Target, actin-related protein 2/3 complex subunit 5 from Bdelloidea: MSNQMDDRDDDLSTNVVEPDENEWKRLIDDMKYVNALEYVLQNAPVRAKDPEKKKKAATMALSTMMKIKLNDIASAVNSIPIPLRDTLMKYVYKGFESPKDYSSSALLTWHEKVLAVTGLGSIVRVLTDRRTV

Starting design, a 68-residue minibinder: PSLFEMAIEALTKYKAQAERAGNERMISQVSDLQVELFRKYMSLTDEEGDRLSYSILDRLERVVAENN

The two are predicted to dock like this:
């Protein structure tokens, strides 16, 4: 019975973090792609049960990754804070599931550059972590 | 290490070797194996994933032999 009128801010869910599309779009419009990617990673809805929230965030992360030029991917990975690099790798693997939407060649470069800084530990953690993207 | 980890390490090693040699055909062959592994693995059971990883390693070994 929590119909306390809540025309409030988005308390419809179970306390799930998710990236705000307007904030992400602002960063994209300013061509701050690495900042936009970091923002989505920091707010990734890994605890959400709603698959639409996960899909929306994945679209934001992956479309941003495709905007980053191949020559800039290594620099982008190094700019991403260490605690977010496993989440980044989770999105790389998610992208491989949708090859019509996301270039597999670009995803291979992302995978290579993340692996170079994290080692195999990131892949093990990505495969075994129940907090999925 | 798991078969999946072994497959990733081997693919990484031989792709780097192919790149140093400028062997574009081998780069393409190893890349195709990587894409197949990374695309399929996440949806598999542990047993299915082991069979895929073993198949990838076996096919990589053939790619290496054909390019040496």
């Amino acid at each position: 019975m929590s119909n306390q009128m809540d025309d409030r801010d988005d308390d419809l869910s179970t306390n799930v973090v998710e990236p705000d599309e307007n904030e992400w779009k602002r960063l994209i419009d300013d061509m701050k792609y690495v900042n936009a990617l970091e923002y989505v990673l920091q707010n990734a809805p890994v605890r959400a049960k709603d698959p639409e929230k996960k899909k929306k965030a994945a679209t934001m992360a992956l479309s941003t990754m495709m905007k980053i030029k191949l020559n800039d991917i290594a620099s982008a990975v190094n700019s991403i804070p260490i605690p977010l690099r496993d989440t980044l790798m989770k999105y790389v693997y998610k992208g491989f599931e949708s090859p019509k939407d996301y270039s597999s060649s670009a995803l291979l470069t992302w995978h290579e550059k993340v692996l170079a800084v994290t080692g195999l530990g990131s892949i093990v953690r990505v495969l075994t972590d129940r907090r999925t993207v | 290490p798991s078969l999946f980890e072994m497959a990733i390490e081997a693919l990484t090693k031989y792709k780097a070797q192919a790149e140093r040699a400028g062997n574009e055909r081998m780069i393409s062959q190893v890349s195709d194996l990587q894409v197949e592994l990374f695309r399929k693995y996440m949806s598999l059971t542990d047993e299915e994933g082991d069979r895929l990883s073993y198949s990838i390693l076996d096919r990589l070994e053939r790619v290496v032999a054909e390019n040496n």

The site on the target is mostly helical and largely hydrophobic. Helix 1 of the binder lies against target L120, I123 and V124, and helix 2 covers target Y93, F96, S104, L108, H111 and L127. The target's acidic E97 and E112 lie alongside. All structures and binding effects described here are computed predictions, not experimental measurements.

Each trial makes one mutation in the reference, the best design up to that point, and is compared with it. Mutated positions always belong to the binder.

Trial 1 makes F38L in helix 2, where the phenylalanine rests against target Y93, F96, L108 and H111. Predicted affinity is much lower, and the starting design remains the reference. Leucine loses L108 while keeping the other contacts, so it probably fills this space less completely than the broad ring does.

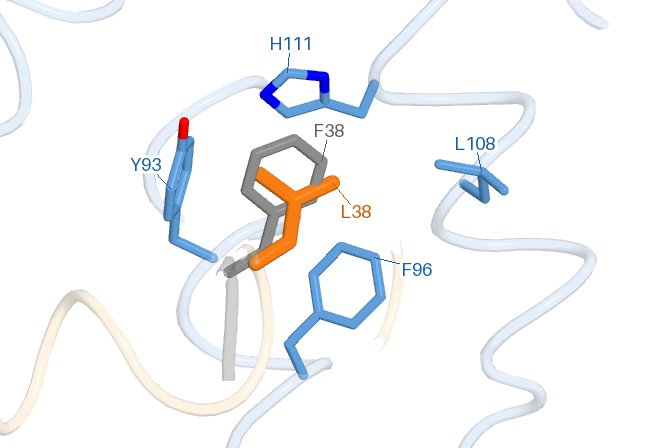
F38L beside target Y93, F96, L108 and H111, with the old side chain in gray, the new one in orange and target residues in blue. Dashes in these pictures mark polar contacts in a single prediction; the discussion ignores those that don't recur across predictions.

Trial 2, E19R, reverses the charge of a helix 1 glutamate that sits close to target E112. The variant has higher predicted affinity and becomes the reference. Arginine forms a salt bridge with E112, and trading repulsion for attraction may account for the gain, at least in this version of the binder.

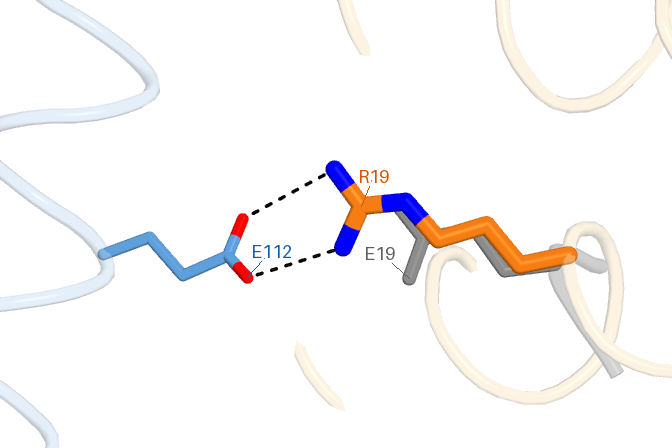
E19R beside target E112.

In trial 3, I8V shortens a helix 1 side chain that touches target L120 and I123. Predicted affinity is about the same, so isoleucine stays. Valine keeps I123 but no longer reaches L120, which suggests that this particular contact contributes little.

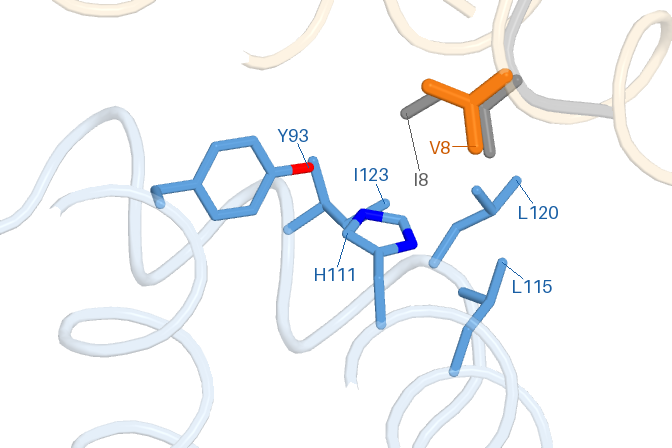
I8V with target Y93, H111, L115, L120 and I123.

Trial 4 applies F38L to the reference carrying R19, in which the ring still meets target Y93, F96, L108 and H111. The result is a much lower predicted affinity, and F38 is retained. Leucine again misses target L108, and this time binder V35 loses touch with it too. Looser packing around L108 is a likely cause.

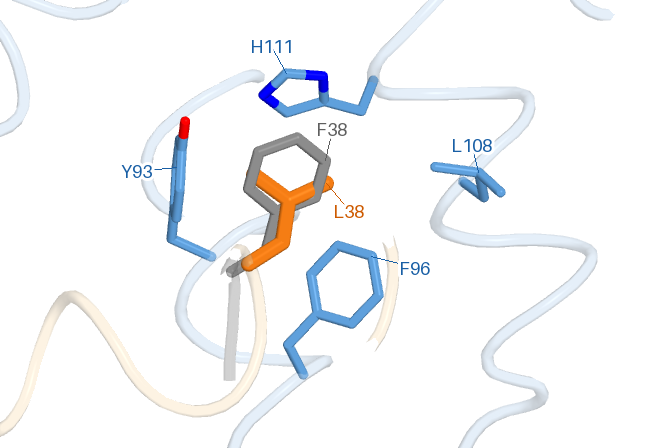
F38L with target Y93, F96, L108 and H111.

Trial 5 is R39I, at a helix 2 arginine that lies against target F96 and P99. Predicted affinity is far lower, and the mutation is dropped. Isoleucine touches the same residues, so the contacts do not explain the loss. A long, flexible, positively charged side chain may suit this spot near target E97 better than a branched hydrophobic one, although no salt bridge is seen.

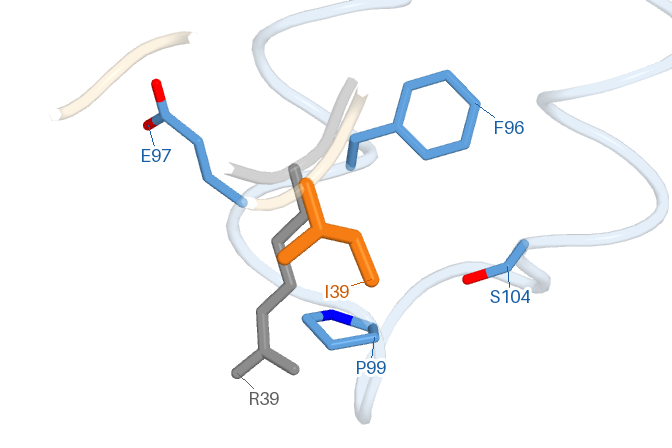
R39I near target F96, E97, P99 and S104.

Trial 6 introduces L3P at the start of helix 1, where the leucine makes no lasting contact with the target. With proline, predicted affinity is higher, and P3 joins R19 in the reference. The new residue has no lasting contact either, so the effect is presumably indirect. Proline is often well accommodated in the first turn of a helix and might help position the neighbouring binder residues F4 and E5.

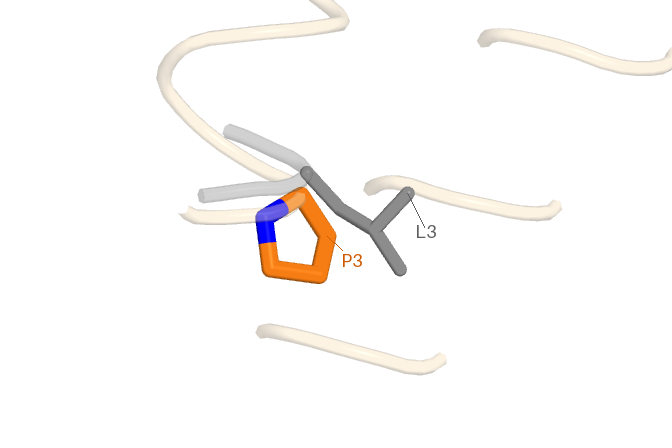
L3P, with no target residue close enough to draw.

In trial 7, Y14E replaces a helix 1 tyrosine that has no consistent partner on the target. There is little change in predicted affinity, and Y14 remains. Glutamate finds no partner either, which may be why such a different side chain is tolerated.

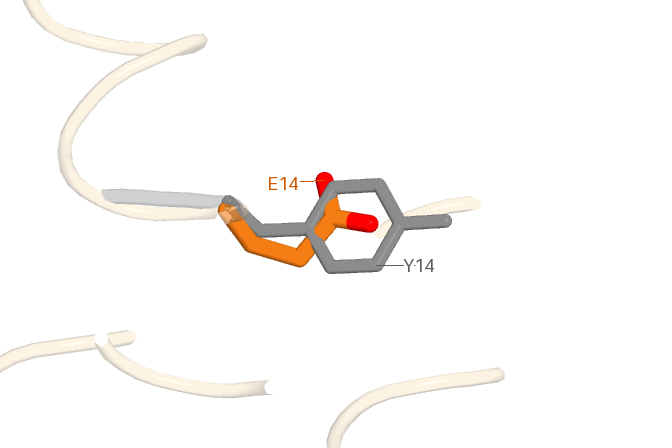
Y14E, with no target residue in drawing range.

Trial 8 makes R25K in helix 2, at an arginine that does not steadily engage the target. Predicted affinity holds level, leaving the reference as it is. Lysine keeps the positive charge and likewise stays off the target, so the interface probably changes very little.

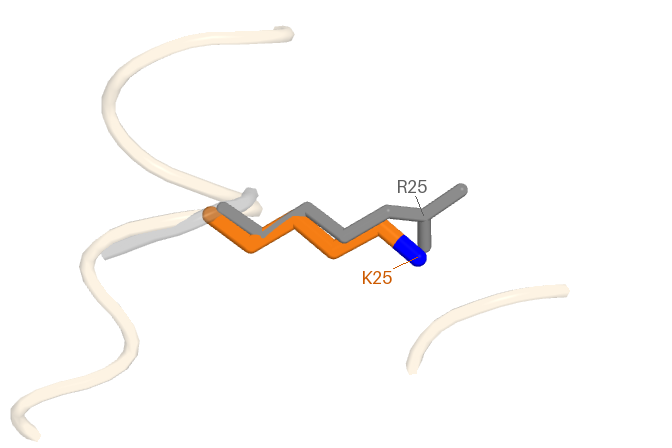
R25K, with no target residue near enough to appear.

Trial 9, Y41I, changes a helix 2 tyrosine that leans on target L127. Predicted affinity comes out higher, and I41 is carried forward with P3 and R19. Isoleucine keeps L127 and also meets target Y93, while binder F4 gives up its own contact with Y93. The compact hydrophobic side chain appears to fit between Y93 and L127 better than a ring with a polar tip.

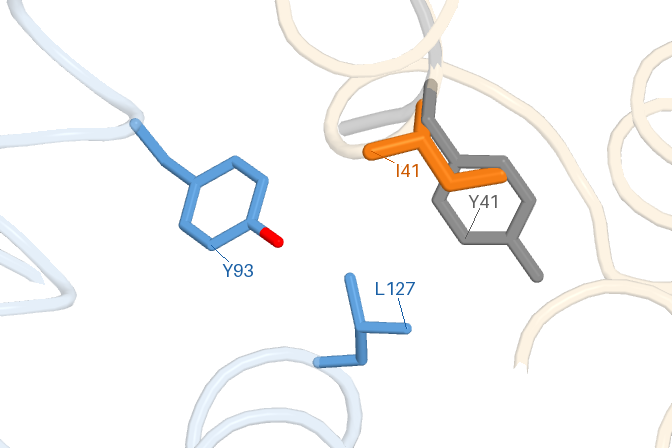
Y41I beside target Y93 and L127.

Trial 10 is M42E, at the next residue of helix 2, where methionine contacts target Y93, V126 and L127. This variant is lower in predicted affinity and is set aside. Glutamate retains only L127 and brings a negative charge close to target E97, while binder V35 gains a contact with target F96. Lost hydrophobic packing and charge repulsion could both contribute, and this mutation cannot separate them.

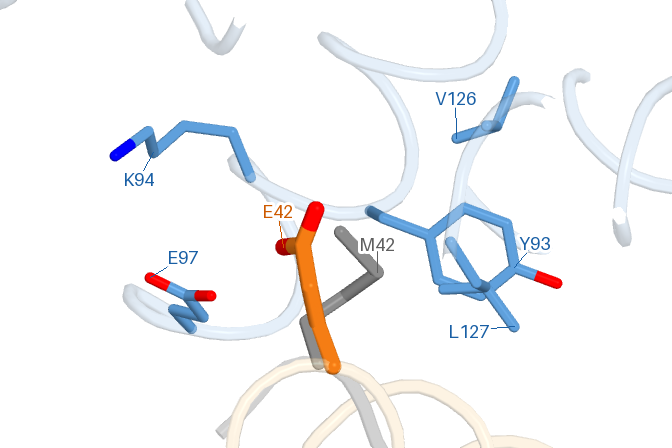
M42E with target Y93, K94, E97, V126 and L127.

In trial 11, I8Y puts an aromatic ring where isoleucine meets target L120 and I123. Predicted affinity is lower, so I8 is kept. Tyrosine preserves those contacts and extends to target H111 and L115, while binder E5 loses target V124. The ring may be too bulky for helix 1 to sit comfortably. Touching more of the target does not necessarily mean fitting it better.

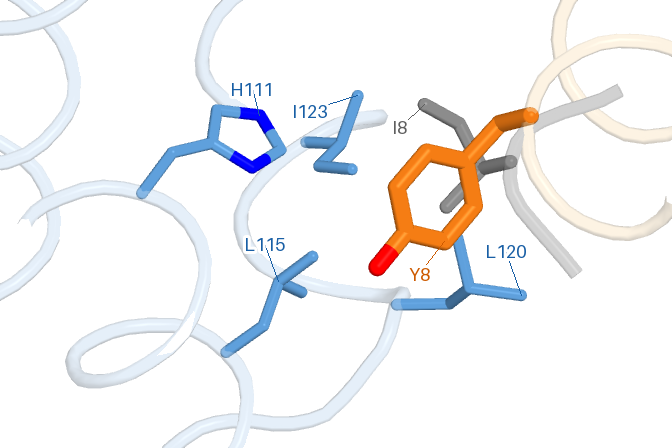
I8Y among target H111, L115, L120 and I123.

Trial 12 makes R39K, at an arginine that in the current reference rests on target F96. Predicted affinity is essentially unchanged, and arginine stays. Lysine also rests on F96. Set beside R39I, this suggests that length, flexibility or positive charge matters here more than arginine's particular head group.

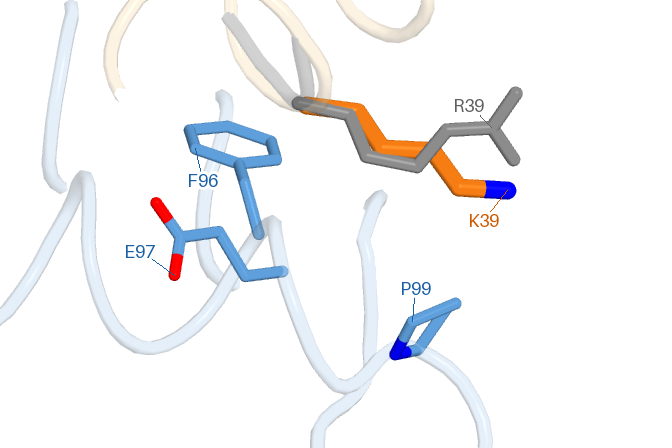
R39K near target F96, E97 and P99.

Trial 13 tests F38L with P3, R19 and I41 in place, and with the phenylalanine still against target Y93, F96, L108 and H111. Leucine gives lower predicted affinity, though by less than before, and is not adopted. The L108 contact is once more missing, consistent with the ring being needed to span this patch.

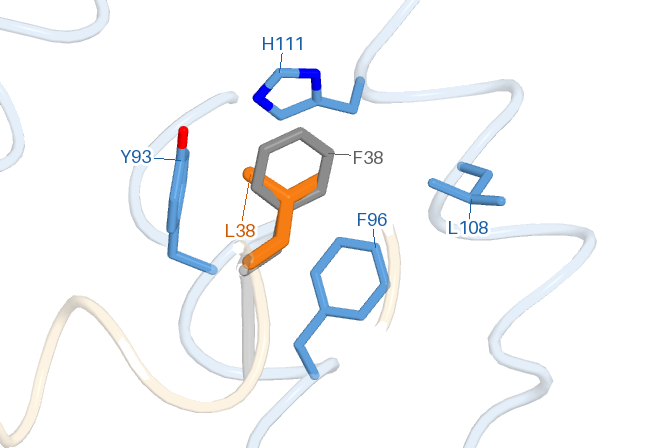
F38L among target Y93, F96, L108 and H111.

In trial 14, E9D shortens a helix 1 glutamate that lies along target L120. The variant and the reference are similar in predicted affinity, and E9 remains. Aspartate only grazes L120, so close packing from this position seems to add little.

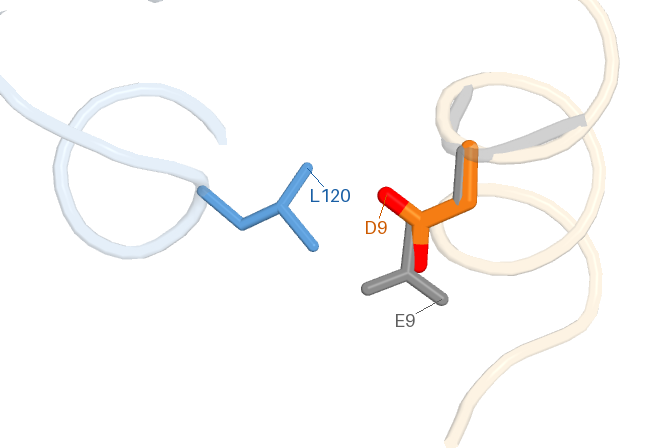
E9D beside target L120.

Trial 15, I8L, moves the branch point of the side chain that touches target L120 and I123. No clear change in predicted affinity follows, and the reference keeps isoleucine. Leucine holds L120 and exchanges I123 for target L115, while binder E5 loses target V124. Position 8 seems to accept several aliphatic shapes. Because the E5 contact disappears here without a clear cost, its loss alone is unlikely to explain the I8Y result.

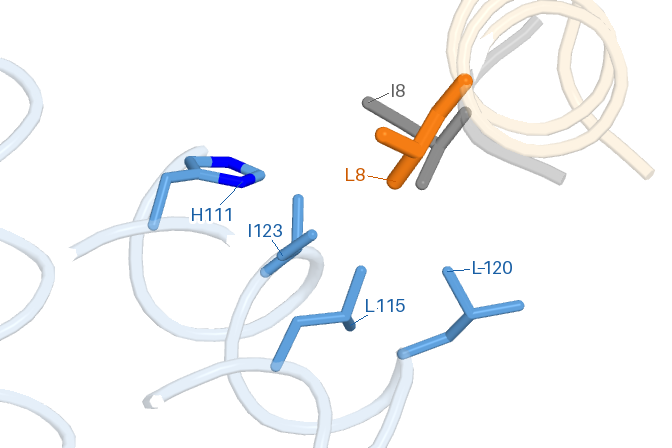
I8L with target H111, L115, L120 and I123.

Trial 16, R19E, restores the starting glutamate in place of the arginine that forms a salt bridge with target E112. Predicted affinity is about the same, and R19 stays. Glutamate again sits near the like charge of E112, and binder V35 gains a contact with target F96. The contacts do not settle why this fails to mirror trial 2. The new V35 contact may compensate, or the charge pair may matter less once P3 and I41 are present.

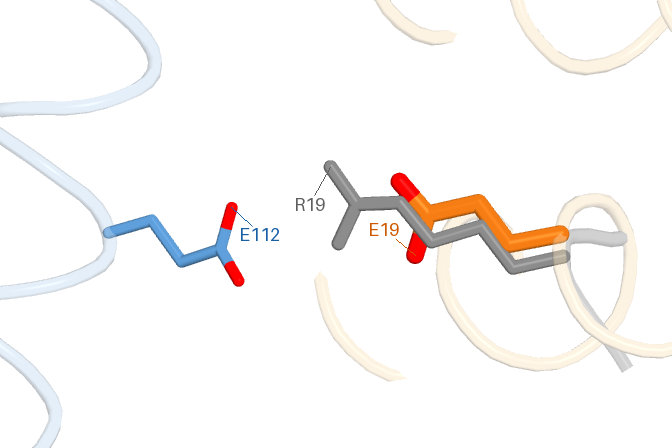
R19E beside target E112.

The best design overall carries L3P, E19R and Y41I. Its predicted affinity is much higher than that of the starting design, and its interface is modelled with confidence.

Final sequence: PSPFEMAIEALTKYKAQARRAGNERMISQVSDLQVELFRKIMSLTDEEGDRLSYSILDRLERVVAENN

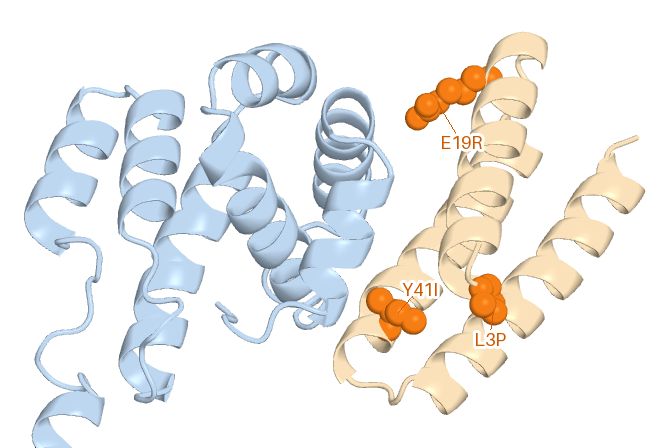
The whole final complex, with the target in pale blue, the binder in pale orange and the side chains changed by L3P, E19R and Y41I as orange spheres.

Against this target, the predictions favor a closely fitted hydrophobic face on binder helix 2. Phenylalanine at 38 spans target Y93, F96, L108 and H111, isoleucine at 41 meets Y93 and L127, and methionine at 42 covers Y93, V126 and L127. Position 39, beside target F96, does best with a long basic side chain, either arginine or lysine. Binder F4, E5, Q34 and V35 also contact the target, but their preferences are untested.

On helix 1, the predictions favor proline at 3 and isoleucine, valine or leucine at 8. Either acidic residue serves at 9, and arginine at 19, opposite target E112, offers a benefit that seems to depend on the rest of the binder. They weigh against leucine at 38, isoleucine at 39, a ring as large as tyrosine at 8, and glutamate at 42 near target E97.